# Fitting a nanobody to an exposed strand of ArsC

How can one loop satisfy a protein's exposed backbone, its greasy side chains and its negative charges all at once? That is the problem at this site on arsenate reductase ArsC from Sulfurimonas aquatica, where a strand edge runs beside isoleucines and a glutamate-rich helix.

Target sequence: MNVNKKVLLLCSDNSSLSIIAQAILTKYLSEIDFFSGATKKSKKIDANVIKSLSSHLLWRDEYNSKVYDQNPDINYDLVITLCDKSSKECPKSLSKSTQIQIEYDVPTKNSLSEIEQIIKEMKMELIPIVRNELSE

Starting nanobody: QVKLQQSGGGLVQPGGSLRLSCAASESFSSAYAMGWYRQAPGNQRELVATISRDGDITYADSVKGRFTISRDNAKNTVYLQMNNLEPGDTAVYYCNLEFRLPTGRGLNYWGQGTQVTVSS

Structure prediction before any mutation:
Amino acid sequence: MNVNKKVLLLCSDNSSLSIIAQAILTKYLSEIDFFSGATKKSKKIDANVIKSLSSHLLWRDEYNSKVYDQNPDINYDLVITLCDKSSKECPKSLSKSTQIQIEYDVPTKNSLSEIEQIIKEMKMELIPIVRNELSE
Amino acid sequence: QVKLQQSGGGLVQPGGSLRLSCAASESFSSAYAMGWYRQAPGNQRELVATISRDGDITYADSVKGRFTISRDNAKNTVYLQMNNLEPGDTAVYYCNLEFRLPTGRGLNYWGQGTQVTVSS
């Protein structure tokens, strides 16, 4: 029985970028398990993130904001940091995983227009990158 | 699917030399830059040396004159020659391969890290 590939999506607080990335990637790459987390301290998922993801049929009630699971027995096939701060904060314990960094602008106001732009860019850019990295 | 495999490193006496290698599983030809970073315990990862696709080289001030970055495009490998090593050079060294997406956004791949220890 094959175990799904596991991908960890990190940002500094897990309130916008990593949730958006998780939602998009889960929808379009359904045979991969996507996890998200904050590198150090989590914040509540922004209401406009939930609203925008829901309007795109991307939201799932199981998404929550948390510090990434630090269990050392978890082996990720890929770790993606989505902002400069999360890349600099990435724990050395994740160094055994393939690591890539793709820097998105952190939405300063969490406006619907900022979030819609991030969704558009991530759909265009992240899906093919993850597919290429995990293809055999 | 880009994979970076680092080699080299180890324990060396002050004044000694080491050469680090980083081989990419795919061609560098579309890469914007490649280079070496290091991270000592308790510090953020910092730039050591980069070489651009066009051959422009940048070094951190702390390593100028002692370290030399080079590449072998036929082998898709970047090197860091480290001479006159000092205890302050002790760190995990990471190779980095940077691409630019059409939007201008950076896409960075990181190697697994190689420990360099300079004992005094």

Every structure and change in binding here comes from computation, not experiment. Residues are numbered sequentially along each chain, not by an antibody scheme.

At the start, the binder's CDR3 loop and adjoining Trp110 lie along the target's strand from Gln99 to Ile102, with the loop also reaching the helix. Each round mutates the incumbent, the best design so far, and its mutations carry forward only if the variant takes over.

## The strand edge and its neighbouring helix

Round 1. Do T103H and Y109S favour binding or disfavour it?

Prediction: They strongly disfavour it. The binder's Thr103 hydrogen-bonds to target Glu125, which histidine only grazes. Binder Tyr109 rests against target Ile100 and hydrogen-bonds to Glu133, and serine seems too short for either job. Both losses could contribute.

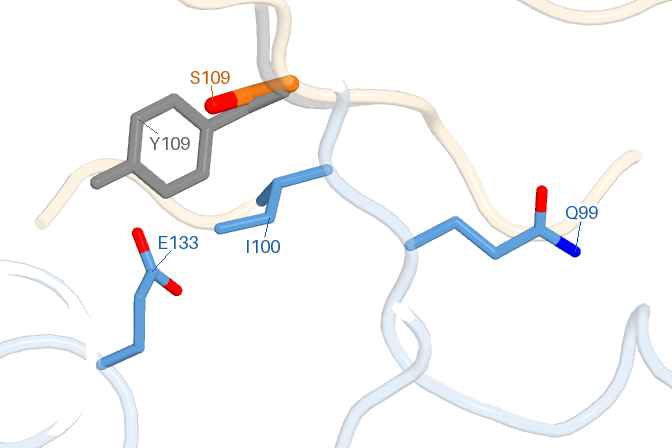
Y109S beside target Gln99, Ile100 and Glu133, with the old side chain gray, the new one orange and target residues blue. Dashes in these pictures mark polar contacts in a single prediction; some don't hold up in repeat predictions, and the text doesn't count them.

Round 2. What's the verdict on L107D with N108R?

Prediction: Unfavourable, with much weaker binding. Binder Leu107 nestles among target Ile100, Ile102 and Ile129, while binder Asn108 pairs backbones with target Gln101. The variant cannot be placed reliably, so its contacts are unknown, though a charge among isoleucines is plausibly costly.

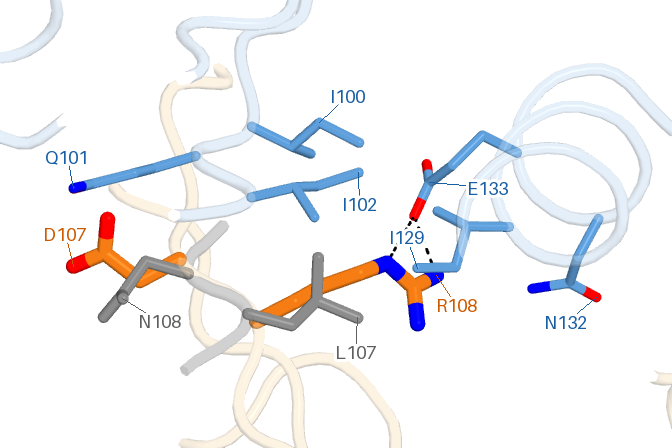
L107D and N108R near target Ile100, Gln101, Ile102 and Ile129.

Round 3. S29L with N108T: keep or toss, binding-wise?

Prediction: Keep; binding improves, and this becomes the incumbent. Binder Thr108 retains the backbone pairing and now also leans against target Gln101. Threonine's branched side chain generally suits strands, which may help. Binder Leu29, in CDR1, makes no lasting target contact, just like the serine before it, but an indirect contribution remains possible.

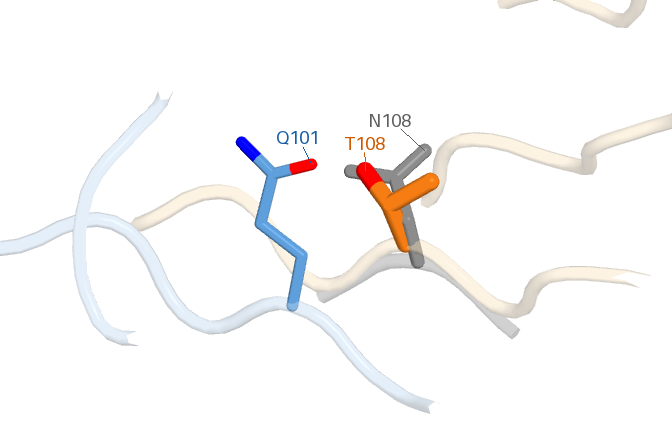
N108T beside target Gln101.

Round 4. I need a binder at least as good as the incumbent. Does L101R with R105F clear that bar?

Prediction: No, it falls far short. Binder Arg105 forms salt bridges with target Glu121 and Glu125, whereas phenylalanine merely lies against target Asp105. The binder's new Arg101 reaches Glu125 but gives up leucine's contact with target Ile129. Relocating the positive charge apparently does not compensate.

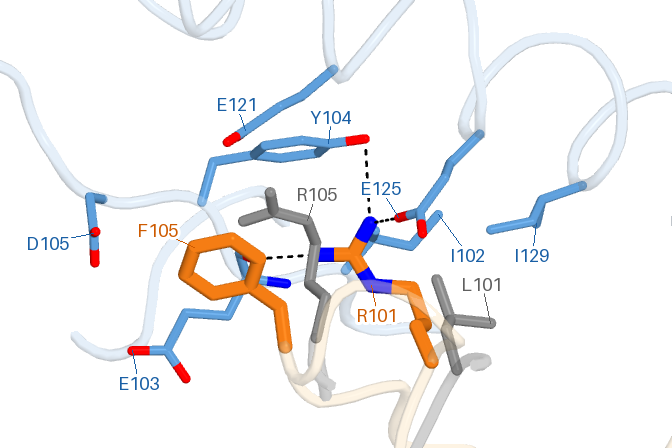
L101R and R105F with target Asp105, Glu121, Glu125 and Ile129.

Round 5. What do T103I and T108A do to the interaction with the target?

Prediction: They loosen it. At binder position 103, isoleucine lacks the hydroxyl that bonds to target Glu125. At 108, alanine preserves the backbone pairing but loses the snug fit against target Gln101. A new backbone bond from binder Gly106 to target Glu103 seems insufficient repayment.

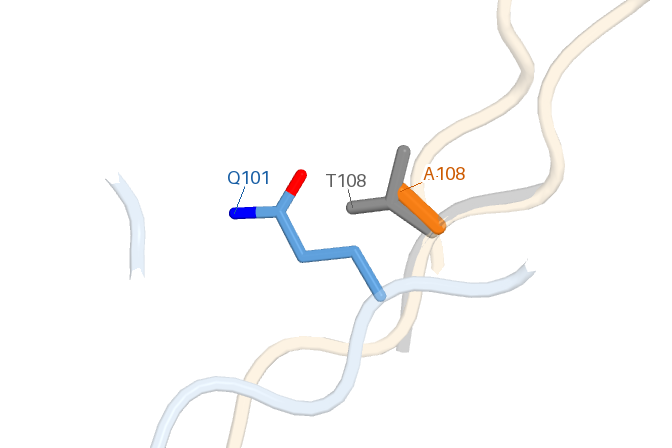
T108A beside target Gln101.

Round 6. Is binding gained or reduced with L101E and Y109T?

Prediction: Greatly reduced. Binder Leu101 normally touches target Glu125 and Ile129, and binder Tyr109 spans target Ile100 and Glu133. No dependable arrangement emerges for the variant, so repulsion between glutamates and the missing aromatic ring are only candidate explanations.

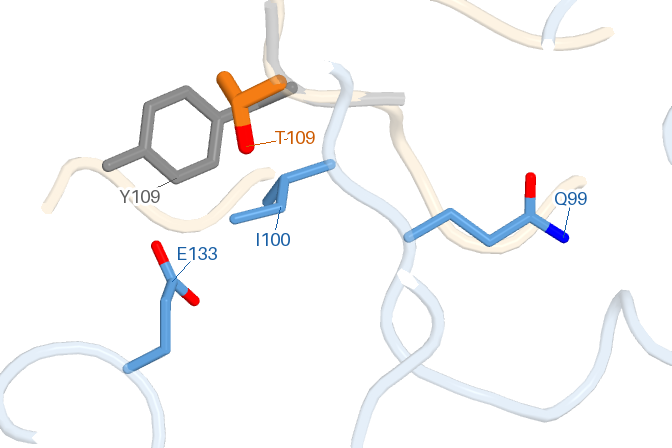
Y109T near target Gln99, Ile100 and Glu133.

## The acidic face of the helix

Round 7. Do R105K and L107R favour binding or disfavour it?

Prediction: They disfavour it heavily. Binder Lys105 keeps the salt bridges to target Glu121 and Glu125 but loses arginine's hydrogen bond to the target's Glu103 backbone. Binder Arg107 trades leucine's contacts with target Ile100 and Ile102 for a salt bridge to Glu133. Complementary charge alone appears not to be enough.

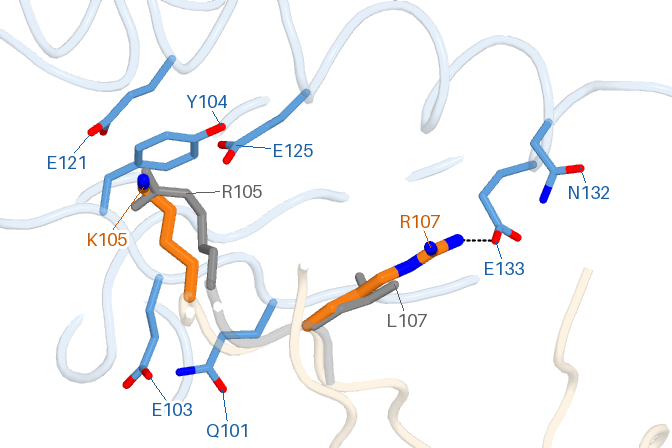
R105K and L107R with target Glu103, Glu121, Glu125 and Glu133.

Round 8. What's the verdict on R105H with Y109V?

Prediction: Unfavourable, with far weaker binding. Binder His105 hydrogen-bonds to target Glu121 and the Glu103 backbone, but histidine is mostly uncharged and arginine's salt bridges disappear. Binder Val109 only brushes target Gln99 and Ile100, abandoning tyrosine's bond to Glu133.

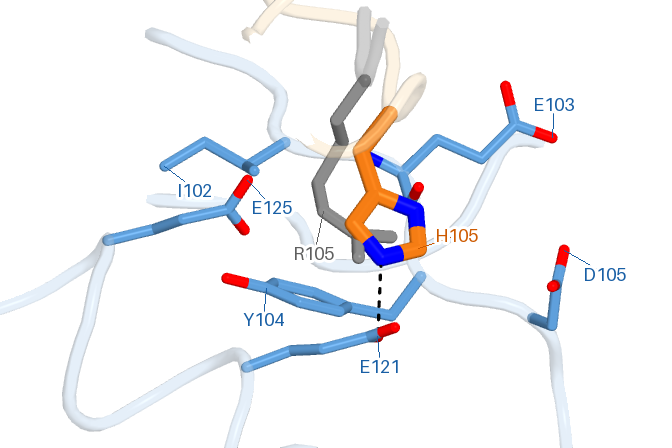
R105H among target Glu103, Tyr104, Glu121 and Glu125.

Round 9. R105H with T108N: keep or toss?

Prediction: Toss; binding worsens. Binder His105 again forfeits the salt bridges. Binder Asn108 adds contacts with target Lys85 and Glu103, while binder Trp110 loses its backbone pairing with target Gln99. The drop is smaller than in round 8, suggesting that Y109V is the more damaging partner for R105H.

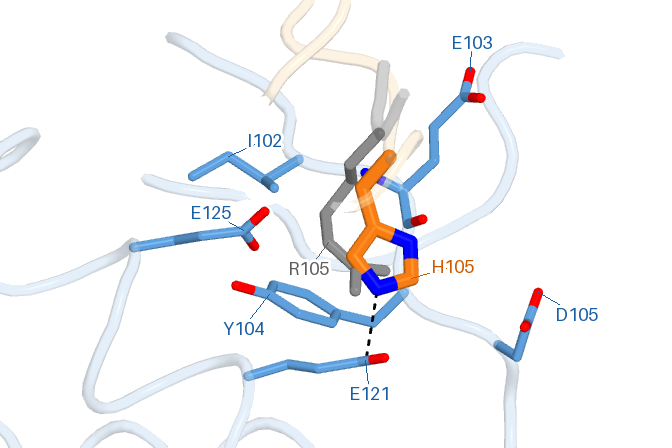
R105H beside target Tyr104, Glu121 and Glu125.

Round 10. Does the variant with E98K and T103S at least match the incumbent?

Prediction: Yes, and surpasses it, becoming the new incumbent. Binder Ser103 keeps threonine's hydrogen bond to target Glu125 with less bulk. Binder Gly106 now pairs backbones with target Glu103, and the backbone of binder Gln112 bonds to target Lys92 and Ser95. Neither glutamate nor lysine at binder position 98 touches the target consistently. The charge reversal may suit this acidic surface from a distance, but the two mutations' effects cannot be separated.

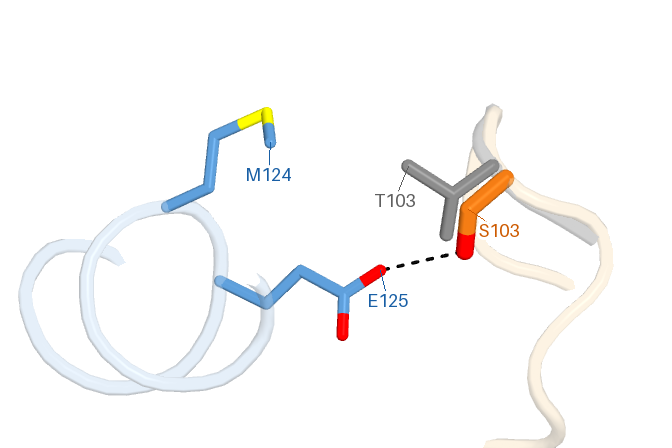
T103S beside target Met124 and Glu125.

## The isoleucine patch and its rim

Round 11. What do L107F and T108S do to the interaction?

Prediction: Nothing notable; the interaction holds, and the incumbent stays. Binder Leu107 by now touches only target Ile100, while phenylalanine also reaches Ile102 and Ile129. Binder Ser108 keeps the backbone pairing with target Gln101 and exchanges threonine's close fit for a side-chain hydrogen bond. Extra contacts need not mean better predicted binding.

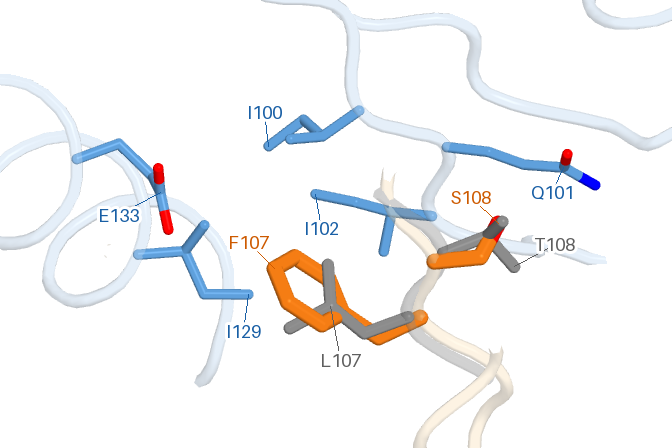
L107F and T108S with target Ile100, Gln101, Ile102 and Ile129.

Round 12. Is binding gained or reduced with L101F and T108S?

Prediction: Reduced. Binder Phe101 extends leucine's contact with target Ile129 to Ile102 and Glu125, while binder Ser108 holds target Gln101 by backbone alone. The binder's framework residues Gln39 and Gln44 lose contacts with target Cys90 and Lys88. Since round 11 also includes T108S, suspicion falls on the ring at 101, although its own contacts do not explain the decline.

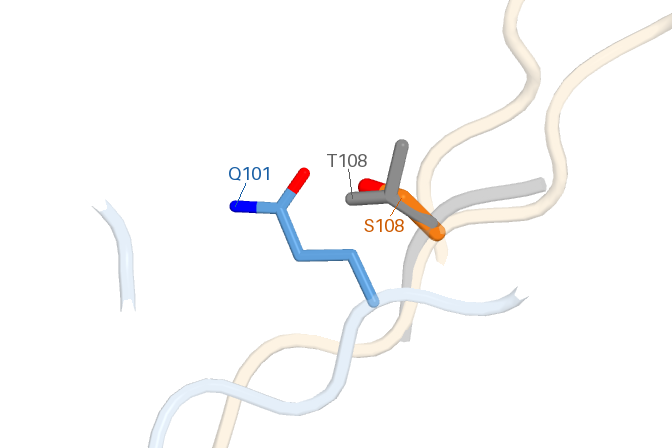
T108S beside target Gln101.

Round 13. Do R105V and Y109R favour binding or disfavour it?

Prediction: They sharply disfavour it. Short, neutral valine at binder position 105 cannot reproduce arginine's salt bridges to target Glu121 and Glu125. Binder Arg109 pairs with target Glu133 but surrenders tyrosine's contact with Ile100. As in round 7, a new salt bridge to Glu133 fails to rescue the variant.

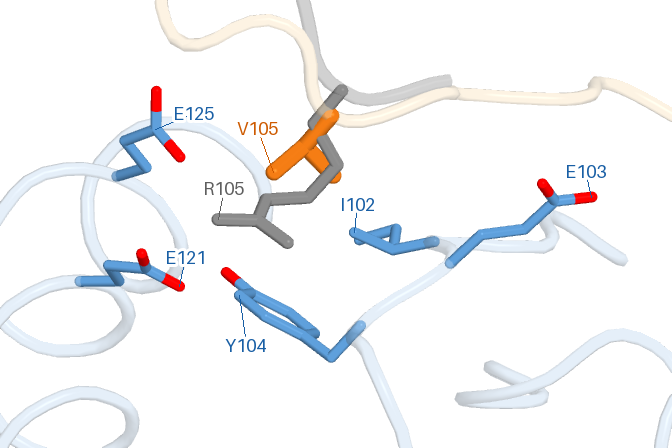
R105V near target Glu103, Tyr104, Glu121 and Glu125.

Round 14. What's the verdict on S103R with L107N?

Prediction: Unfavourable, with much weaker binding. Binder Arg103 loses serine's bond to target Glu125 and finds no stable partner, despite the nearby acids. Binder Asn107 leaves target Ile100 and only skims Gln101, consistent with a polar amide being a poor substitute for leucine on a greasy surface.

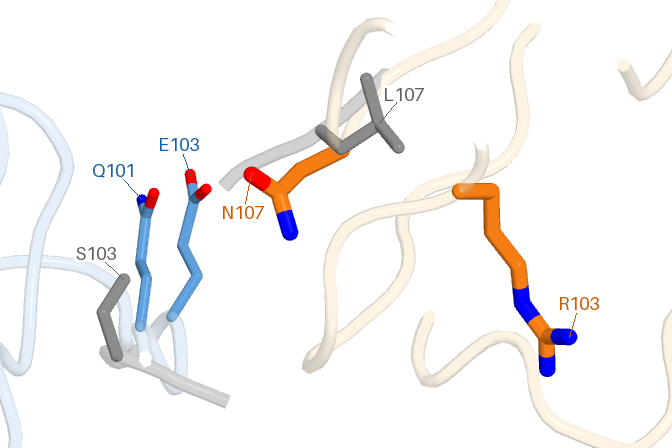
S103R and L107N with target Gln101 and Glu103, the old binder overlaid on the new pose.

## Backbone pairing and the surrounding loops

Round 15. M34T with T108N: keep or toss?

Prediction: Toss; binding worsens greatly. Binder Asn108 retains threonine's contacts with target Gln101 and bonds to target Glu103, which also gains a salt bridge from binder Lys98. These gains do not explain the result. Neither residue at binder position 34 has a lasting target contact, so losing methionine might disturb the nanobody's interior. Elsewhere, binder Gln1 and Gln39 lose hydrogen bonds to the target's backbone.

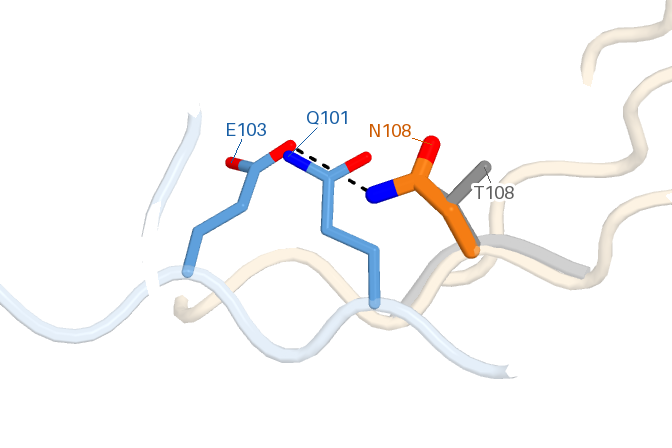
T108N beside target Gln101 and Glu103.

Round 16. The bar is still the incumbent. Does L29S with T108N clear it?

Prediction: No, it falls short. Binder position 29 remains out of steady contact, and binder Asn108 adds hydrogen bonds to target Gln101 and Glu103. However, binder Gln39 and Arg45 release the target's Cys90 backbone. This reversal of round 3 supports that pair of mutations without revealing which matters more.

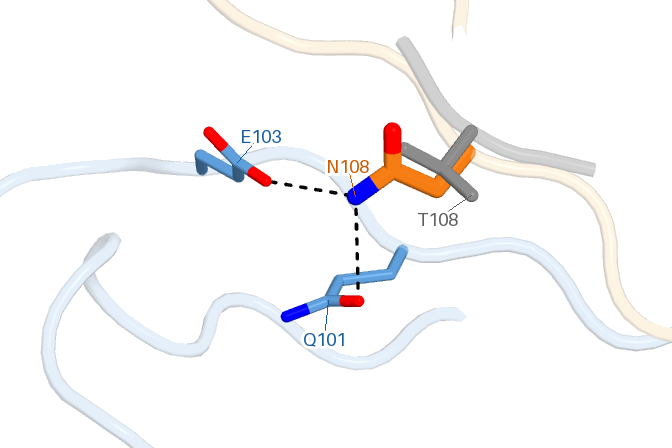
T108N with target Gln101 and Glu103.

Round 17. What do R105Y and G106L do to the interaction?

Prediction: They loosen it. Binder Tyr105 lies against target Tyr104 and Asp105 and hydrogen-bonds to Glu121, but forms no salt bridges. Binder Leu106 preserves glycine's backbone pairing with target Glu103, making the missing arginine the likelier cause.

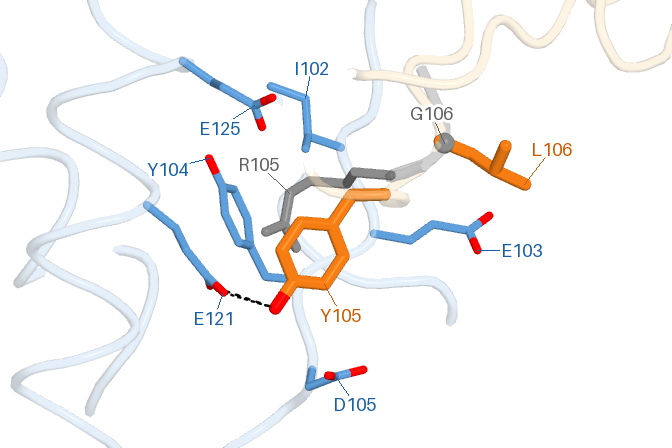
R105Y and G106L with target Glu103, Tyr104, Asp105 and Glu121.

Round 18. Is binding gained or reduced with L101P and G106F?

Prediction: Reduced, by a wide margin. Binder Pro101 loses leucine's contact with target Ile129, and binder Phe106 loses glycine's backbone bond to target Glu103. Binder Ser103 also lets go of target Glu125. Adding rigid proline while removing flexible glycine may reshape the loop.

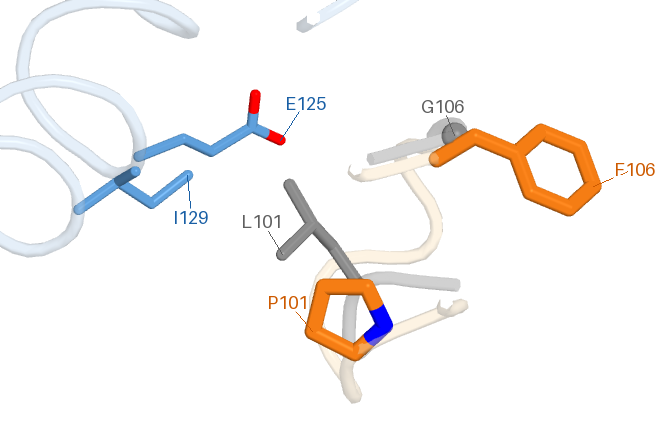
L101P and G106F with target Glu125 and Ile129.

## The whole interface

The best design is the incumbent from round 10, carrying S29L, E98K, T103S and N108T. It is predicted to bind far better than the start, with a confidently modelled interface.

Final sequence: QVKLQQSGGGLVQPGGSLRLSCAASESFLSAYAMGWYRQAPGNQRELVATISRDGDITYADSVKGRFTISRDNAKNTVYLQMNNLEPGDTAVYYCNLKFRLPSGRGLTYWGQGTQVTVSS

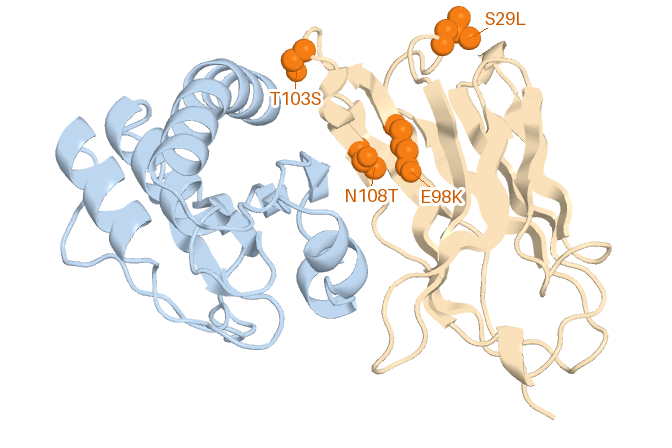
The final complex, with the target pale blue, the binder pale orange and side chains that differ from the start as orange spheres.

What does this target want? Because the mutations come in pairs, each positional preference is an inference. The predictions favour a binder that pairs with the exposed backbone, using Gly106, Thr108 and Trp110 opposite target Glu103, Gln101 and Gln99. The binder's framework extends the interface through Gln1, Gln39, Gln44, Arg45 and Gln112.

Facing the acids, they favour arginine at binder position 105, which combines salt bridges to target Glu121 and Glu125 with a bond to the Glu103 backbone. Every variant replacing it fares worse, even the one with lysine. Binder position 103 suits a small hydroxyl side chain directed at target Glu125.

Over the isoleucines, the favoured binder residues are leucine at 101, leucine or phenylalanine at 107, and tyrosine at 109, which both covers target Ile100 and bonds to Glu133. Away from direct contact, the predictions support retaining the binder's Leu29, Met34 and Lys98. They argue against bulky residues at 103, polar or charged replacements at 101 and 107, and shrinking Tyr109. Even on this acidic surface, variants that trade hydrophobic contact for a new salt bridge are predicted to bind much less well.